# Reading a nanobody interface with a Streptomyces ANTAR protein

The starting design was a nanobody modelled against a mostly helical surface of an ANTAR domain-containing protein from Streptomyces. Every structure here was predicted, and every judgment of binding was inferred from those predictions rather than measured.

Target sequence: MQSPAPRSRFTELSTATVHPGLAEAEHSRLSHVLAARSTLRMAEGALMVLGPMPLDDAARCLVGLSRMLTMHAHVVAEHVLDLVQGKPVPAHVGDALQAVLSQYRT

Starting nanobody: QVQLVESGGGLVQAGGSLRLSCAASGFTISDEDAAWYRQAPGKQRELVAAIIPMNITLYADFVKGRFTISRGNAKNTVYLQMNSLSVEDTAVYYCATGDPDKESFDYDYWGQGTQVTVSS

Folding the sequences together gives this model.
Amino acid sequence: MQSPAPRSRFTELSTATVHPGLAEAEHSRLSHVLAARSTLRMAEGALMVLGPMPLDDAARCLVGLSRMLTMHAHVVAEHVLDLVQGKPVPAHVGDALQAVLSQYRT
Amino acid sequence: QVQLVESGGGLVQAGGSLRLSCAASGFTISDEDAAWYRQAPGKQRELVAAIIPMNITLYADFVKGRFTISRGNAKNTVYLQMNSLSVEDTAVYYCATGDPDKESFDYDYWGQGTQVTVSS
Repeated sequence: MQSPAPRSRFTELSTATVHPGLAEAEHSRLSHVLAARSTLRMAEGALMVLGPMPLDDAARCLVGLSRMLTMHAHVVAEHVLDLVQGKPVPAHVGDALQAVLSQYRT
Repeated sequence: QVQLVESGGGLVQAGGSLRLSCAASGFTISDEDAAWYRQAPGKQRELVAAIIPMNITLYADFVKGRFTISRGNAKNTVYLQMNSLSVEDTAVYYCATGDPDKESFDYDYWGQGTQVTVSS
């Protein structure tokens, strides 16, 4: 997460509406937290569609991938979303995800 | 107390096979994340194979189809079948498992290791 250090400048893309009175630094910090939680949920949703698999299985796959790749779950989630959007991901992450999806279907 | 005990290591000639076992006591590993790691002298410990829930298996690139991770549910055990061994596979092999009662993204339990030595 981007540092929440007090800042007087707004640097934000992730918000359509800012509540009146929020400082730009607080708005930026709040936006990053909401995006991280949303990223994890979206990656679970992507796995639910791609398996297909139920939510519980998608969540367990993210935990297992997090452990074997030695990555925080939200980082794995970011890679899952990058992969489904056609963006580059580290090769070992793409290989691991492909193995999960192919083995789950069989 | 939770313990993981590896066995099945030893000396084998290149091209040979070994089957490693990881027996758990103090908890049940039948549907948990488990993995085999190895560490050669002077090198960092590295993943060899992992098995995650629903029996999905994942392997390091260097395995190249030579090793197979599996479960022995009735025996509370995880296996690593190693075929076509080469000198580069010489290392101490460790098993690791997650704990179903913990919300940890790390493997919670590790064994003491079993030595595999491949001679040419």

The binder's CDR2 loop laid Ile52 against target Gly64, Met54 against target Asp57 and Tyr104, and Ile56 against target Val100, Gln103 and Tyr104. Binder Leu47, Ala50 and Leu58 gathered around target Met68. Target Arg67 formed salt bridges with binder Asp33 and Asp108 and hydrogen bonds with the CDR3 backbone, while target Arg60 met binder Asp31 and Pro53. Each trial mutated the best design so far, the incumbent, and was compared with it.

## The CDR2 and CDR3 loops

Trial 1, N55G+F105P, was strongly disfavored by the calculation. Binder Asn55 had only grazed target Gln103, whereas the Phe105 ring had rested on target Val63, Ser66 and Ala73. The variant could not be placed reliably on the target, so no new contacts could be read and neither mutation could be singled out. The starting design stayed.

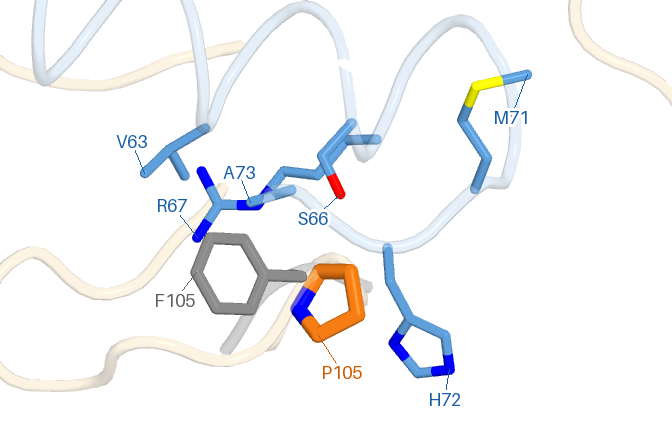
F105P is shown with the old side chain in gray, the new one in orange, and target residues including Val63, Ser66 and Ala73 in blue. Here and below, any dashes link polar atoms that lie close in one sampled model; only those that persist from model to model count as bonds in the text.

With I52L+F105P in trial 2, predicted affinity rose sharply. Binder Leu52 kept the contact with target Gly64 and added Leu65, while Pro105 left the phenylalanine's site for the target loop residues Met71 and His72. The backbones of binder Asp99 and Lys102 gained hydrogen bonds to target Arg67. Proline restricts the backbone and may have shaped CDR3 around that arginine, but the credit belonged to the pair, and both entered the incumbent.

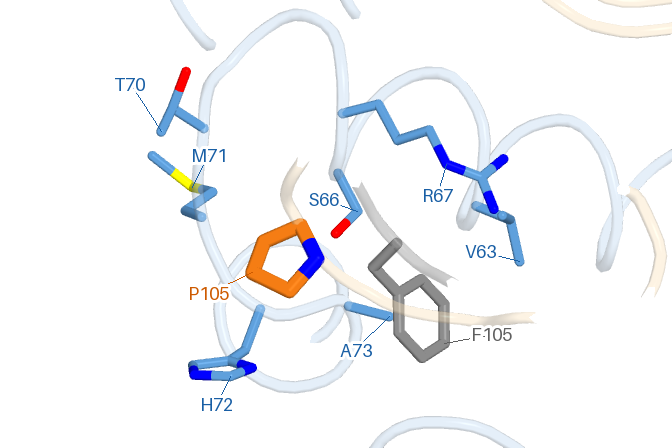
F105P is shown with target Val63, Arg67, Met71, His72 and their neighbors.

Trial 3 made N55G alone, which was predicted to bind worse and was dropped. Glycine brushed target Gln103 just as asparagine had, but binder Asp31 lost a salt bridge to target Arg60, and Leu52 lost target Leu65. Glycine's flexibility may have loosened CDR2, which would explain how a residue with so little contact could matter.

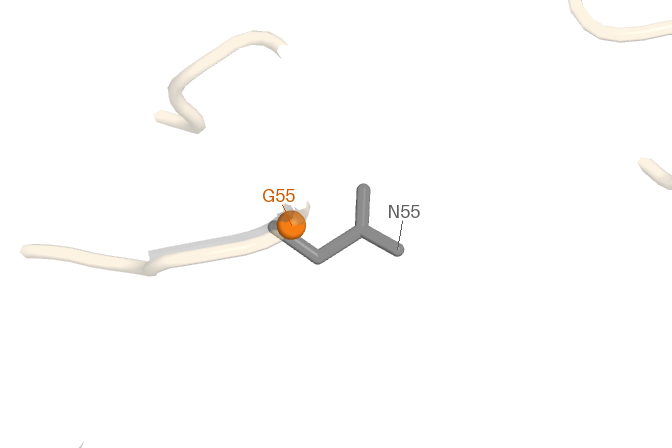
N55G is shown with no target residue near enough to be drawn.

## Around target Arg60

The calculation favored E32Y in trial 4, and it was carried forward. Binder Glu32 had skimmed target Arg60, and Tyr32 made no lasting contact. The arginine changed partners, leaving binder Asp31 to lie against Pro100 and form a salt bridge with Asp101 in CDR3. Binder Leu58 also reached target Val100, so the benefit was probably indirect.

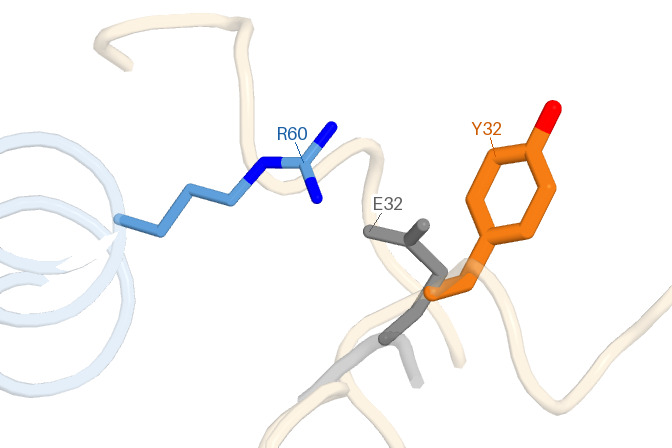
E32Y is shown with target Arg60.

Trial 5, P53V, was predicted to bind better and became the incumbent. Binder Pro53 had by then no stable target contact, and valine only brushed target Arg60. Next door, however, binder Met54 gained packing against target Arg60 and Cys61. Removing the proline ring may have let the methionine settle onto the helix.

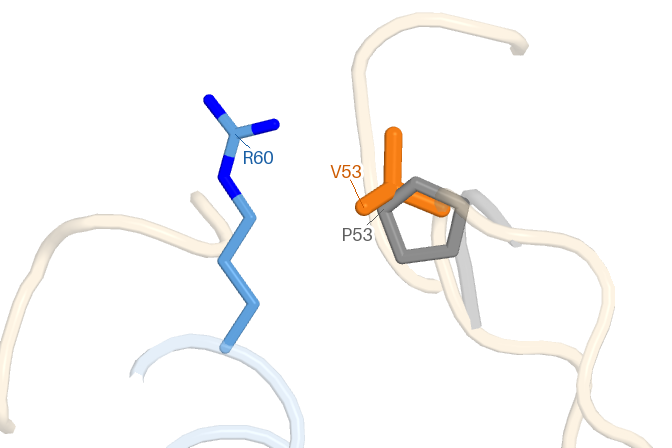
P53V is shown with target Arg60.

In trial 6, L52K+M54Y, predicted affinity fell steeply, and the pair was discarded. Binder Leu52 had covered target Gly64, and Met54 had spanned target Asp57, Arg60 and Cys61. No dependable pose emerged for the variant. Burying a lysine charge or crowding in a rigid ring were both plausible causes.

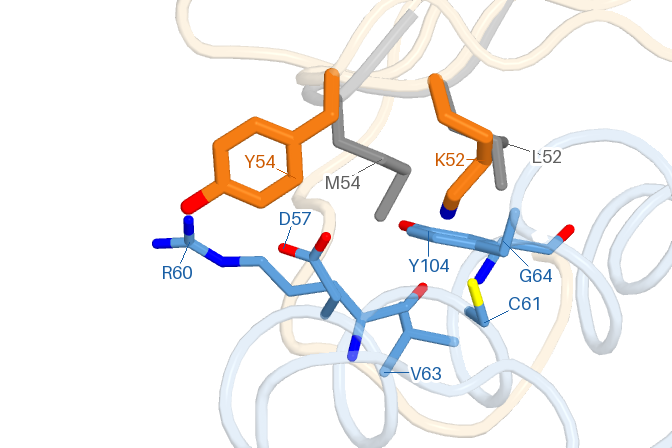
L52K+M54Y is laid onto the earlier design's pose, with target residues including Asp57, Arg60, Cys61 and Gly64.

M54N, in trial 7, was predicted to bind far worse and was not kept. Binder Asn54 made a hydrogen bond to target Tyr104 but gave up the methionine's packing, and the backbones of binder Lys102 and Ser104 let go of target Arg67. A short polar side chain apparently could not replace a long nonpolar one.

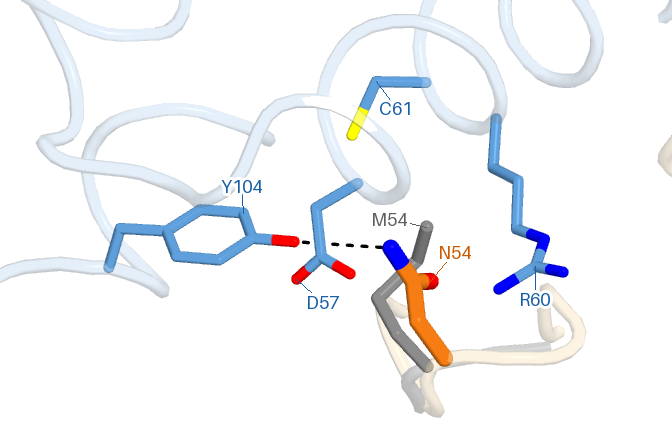
M54N is shown among target Asp57, Arg60, Cys61 and Tyr104.

## CDR2 along the target helices

Trial 8 introduced L58S, which the calculation heavily disfavored. Binder Leu58 had bridged target Met68, Ala99 and Val100, whereas serine reached only Met68. Binder Leu47, Met54 and Ile56 also lost packing, suggesting that the leucine helped seat the whole hydrophobic patch. Leucine stayed.

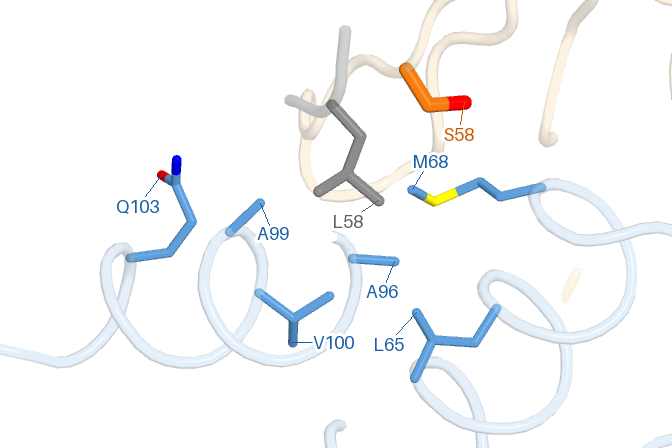
L58S is shown with target residues including Met68, Ala99 and Val100.

I56V left predicted affinity about level in trial 9, so the incumbent kept Ile56. Valine, one carbon smaller, held on to target Val100 and Tyr104 but no longer lay against Gln103. That part of the packing seemed dispensable.

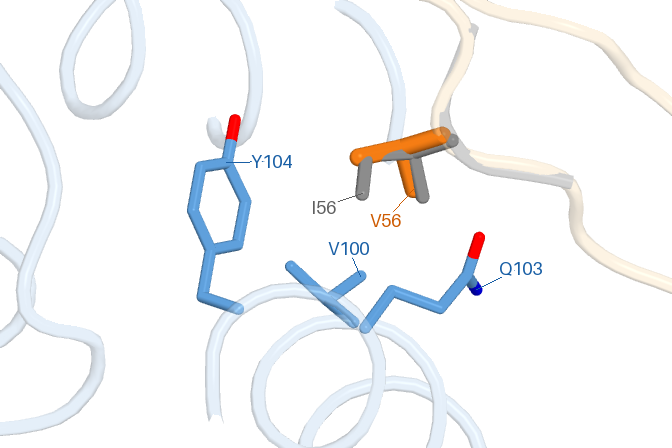
I56V is shown beside target Val100, Gln103 and Tyr104.

Trial 10, M54W+T57F, was predicted to bind worse and was set aside. Binder Trp54 kept the methionine's partners and added packing and a hydrogen bond with target Tyr104, while Phe57 preserved the backbone bond to target Gln103. Binder Leu52, though, lost target Gly64. The added bulk may have displaced the loop, and either mutation could have been responsible.

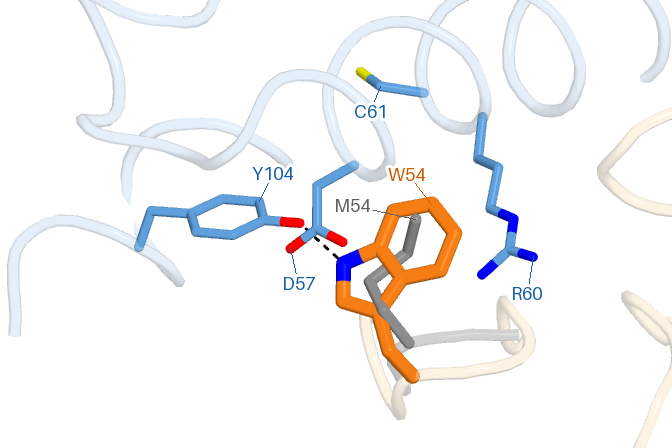
M54W is shown among target Asp57, Arg60, Cys61 and Tyr104.

For L58V+P100L in trial 11, predicted affinity fell a long way, and neither was retained. Binder Val58, like serine before it, reached only target Met68. Binder Leu100 made glancing contact with target Arg60 and Val63, and the salt bridge from binder Asp101 to that arginine disappeared. Both sites lost contacts, so the cost could not be assigned to one.

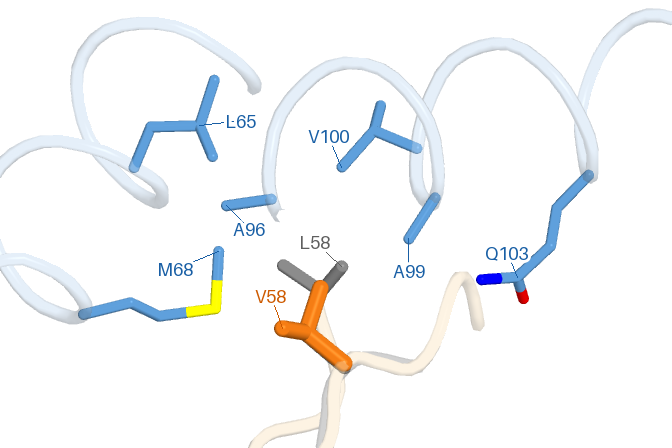
L58V is shown with target residues including Met68, Ala99 and Val100.

## CDR3 side chains and the CDR2 flank

In trial 12, Y107W was neither favored nor disfavored, and the incumbent stood. Either ring lay against target Arg67, as aromatic faces often do with arginine. Binder Asp108 gained a salt bridge to the same residue without evident benefit.

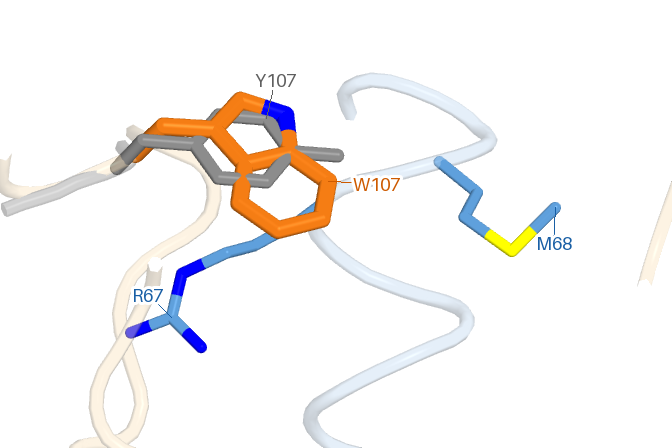
Y107W is shown beside target Arg67 and Met68.

Trial 13 combined M54N+E103Y, and predicted affinity fell. Binder Glu103 had hardly reached target Leu40 and Val63; tyrosine packed against both and Ala73, and hydrogen-bonded to target Arg41 and Glu44. Binder Asn54 touched target Asp57 and bonded to Tyr104 but lacked the packing on Arg60 and Cys61. The fall was milder than with M54N alone, suggesting partial compensation by the tyrosine. Neither mutation was kept.

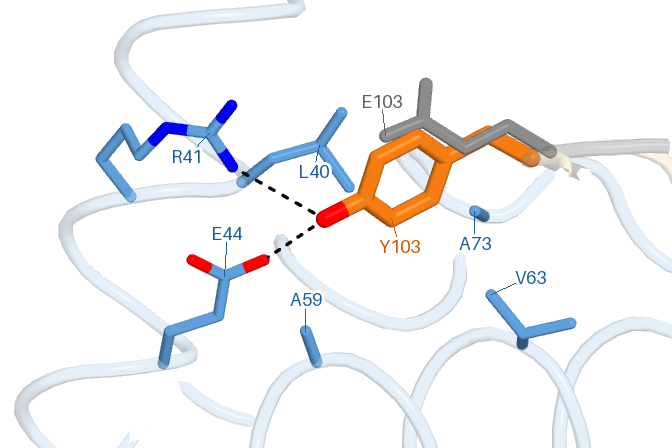
E103Y is shown with target residues including Leu40, Arg41, Glu44 and Val63.

I56K+D101W, in trial 14, was predicted to bind about as well as the incumbent and did not replace it. Binder Lys56 lost target Val100 but still lay along Gln103 and Tyr104, presumably using its hydrocarbon stem. Binder Trp101 traded the salt bridge with target Arg60 for packing. Both mutations may have been neutral, or their effects may have cancelled.

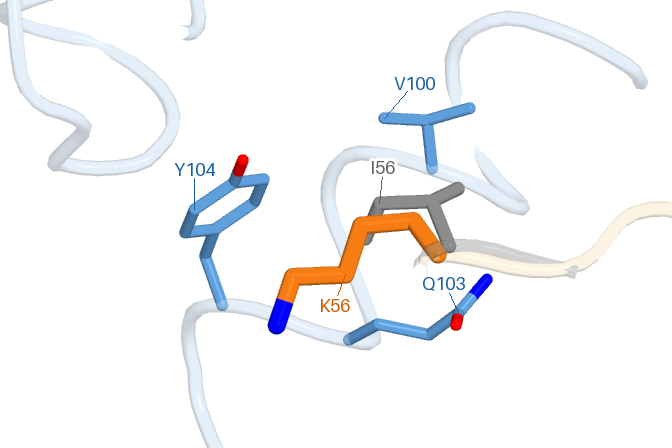
I56K is shown beside target Val100, Gln103 and Tyr104.

Trial 15, T57A+E103Y, brought no clear change in predicted affinity and was not adopted. Binder Ala57 kept the hydrogen bond to target Gln103, which needed only the backbone. Binder Tyr103 again covered target Leu40, Val63 and Ala73 and bonded to Glu44, while binder Met54 lost target Cys61. A wider footprint did not ensure a better prediction.

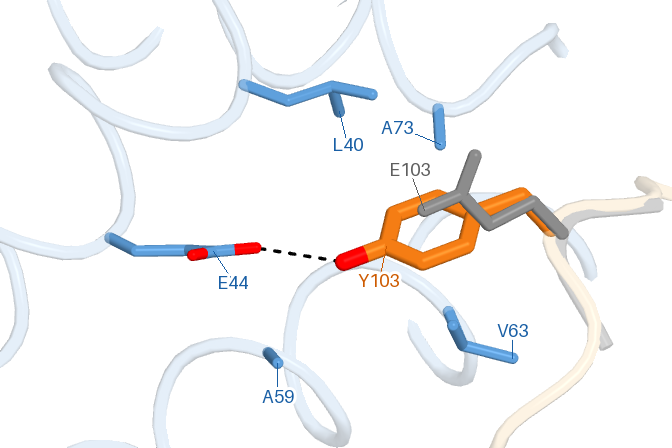
E103Y is shown with target residues including Leu40, Glu44, Val63 and Ala73.

The calculation was indifferent to L58Y+K102D in trial 16, leaving the incumbent in place. Binder Tyr58 retained target Met68 and Ala99 and exchanged Val100 for Ala96. Unlike serine and valine, it still spanned the patch, which may explain the tolerance. Binder Asp102 kept the backbone bond to target Arg67 despite the reversed charge.

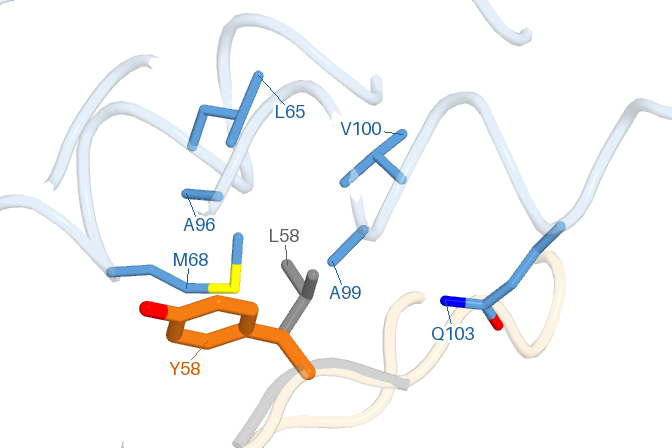
L58Y is shown with target residues including Met68, Ala96 and Ala99.

Trial 17, I56Y, was disfavored by the calculation, so isoleucine remained. Binder Tyr56 touched target Gln103 and Tyr104 but lost Val100, and binder Met54 slipped off target Cys61. Each loss had been tolerated in other variants, so the contacts did not fully explain the result. The ring may have been too bulky.

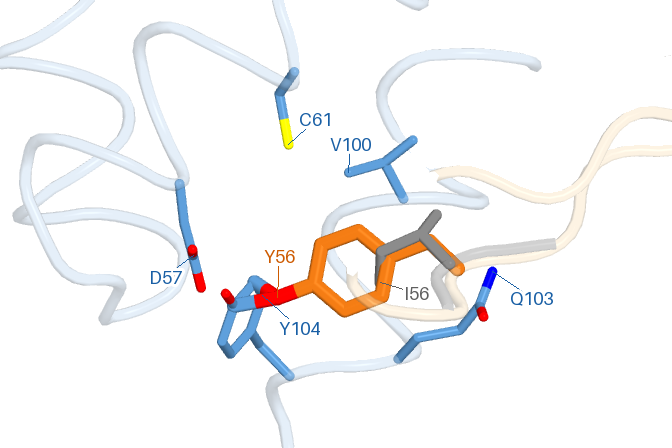
I56Y is shown with target residues including Cys61, Val100, Gln103 and Tyr104.

With D106Q in trial 18, predicted affinity held steady, and the incumbent was unchanged. Binder residue 106 bonded to target Arg67 through its backbone in both versions, so its charge appeared unimportant.

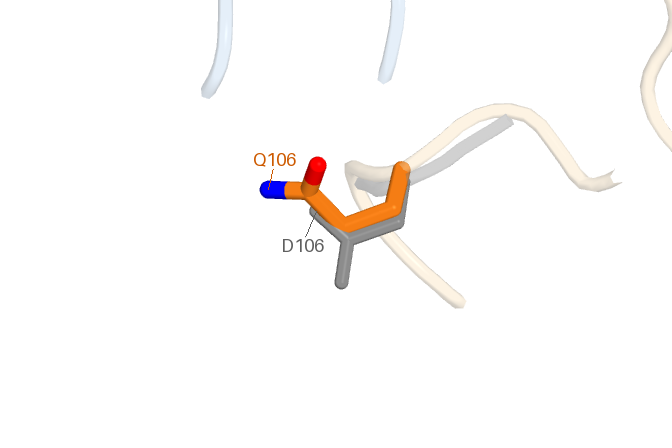
D106Q is shown with no target residue near enough to be drawn.

K102I, in trial 19, was predicted to bind much the same and was not carried forward. Binder Ile102 made the backbone bond to target Arg67 just as lysine and aspartate had, suggesting that the side chain mattered little.

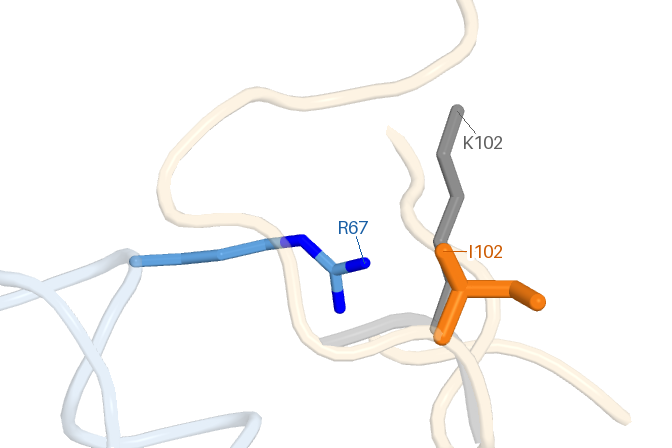
K102I is shown with target Arg67.

## The interface as a whole

The best design was the incumbent from trial 5, carrying E32Y+I52L+P53V+F105P. It was predicted to bind far better than the start, and its interface was modelled with confidence.

Final nanobody: QVQLVESGGGLVQAGGSLRLSCAASGFTISDYDAAWYRQAPGKQRELVAAILVMNITLYADFVKGRFTISRGNAKNTVYLQMNSLSVEDTAVYYCATGDPDKESPDYDYWGQGTQVTVSS

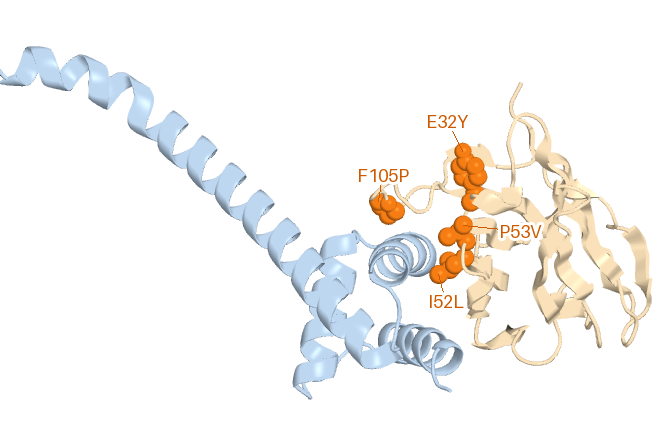
The whole final complex is shown with the target in pale blue, the binder in pale orange, and the side chains that differ from the start as orange spheres.

The predictions favored a nonpolar CDR2 surface fitted to the target helices. On the binder, that meant flexible methionine at 54 against target Asp57, Arg60 and Cys61, a modest side chain such as isoleucine or valine at 56 by target Tyr104, and enough length at 58, as in leucine, to join target Met68 and Ala99. Binder Leu52, over target Gly64, and Pro105, against target His72, were favored as a pair, while binder Tyr32 and Val53 seemed to help indirectly.

The favored design also held target Arg67 with binder Asp33, an aromatic ring at 107 and the CDR3 backbone, where side chains at 102 and 106 could vary. Binder Pro100 and Asp101 engaged target Arg60.

The calculation argued against glycine at binder position 55, asparagine at 54, tyrosine at 56 and serine at 58. Lysine at 52, aromatics at 54 or 57, valine at 58 and leucine at 100 appeared only in disfavored pairs, so the case against each was less certain. Overall, the predictions rewarded keeping the central packing intact more than adding contacts at its edge.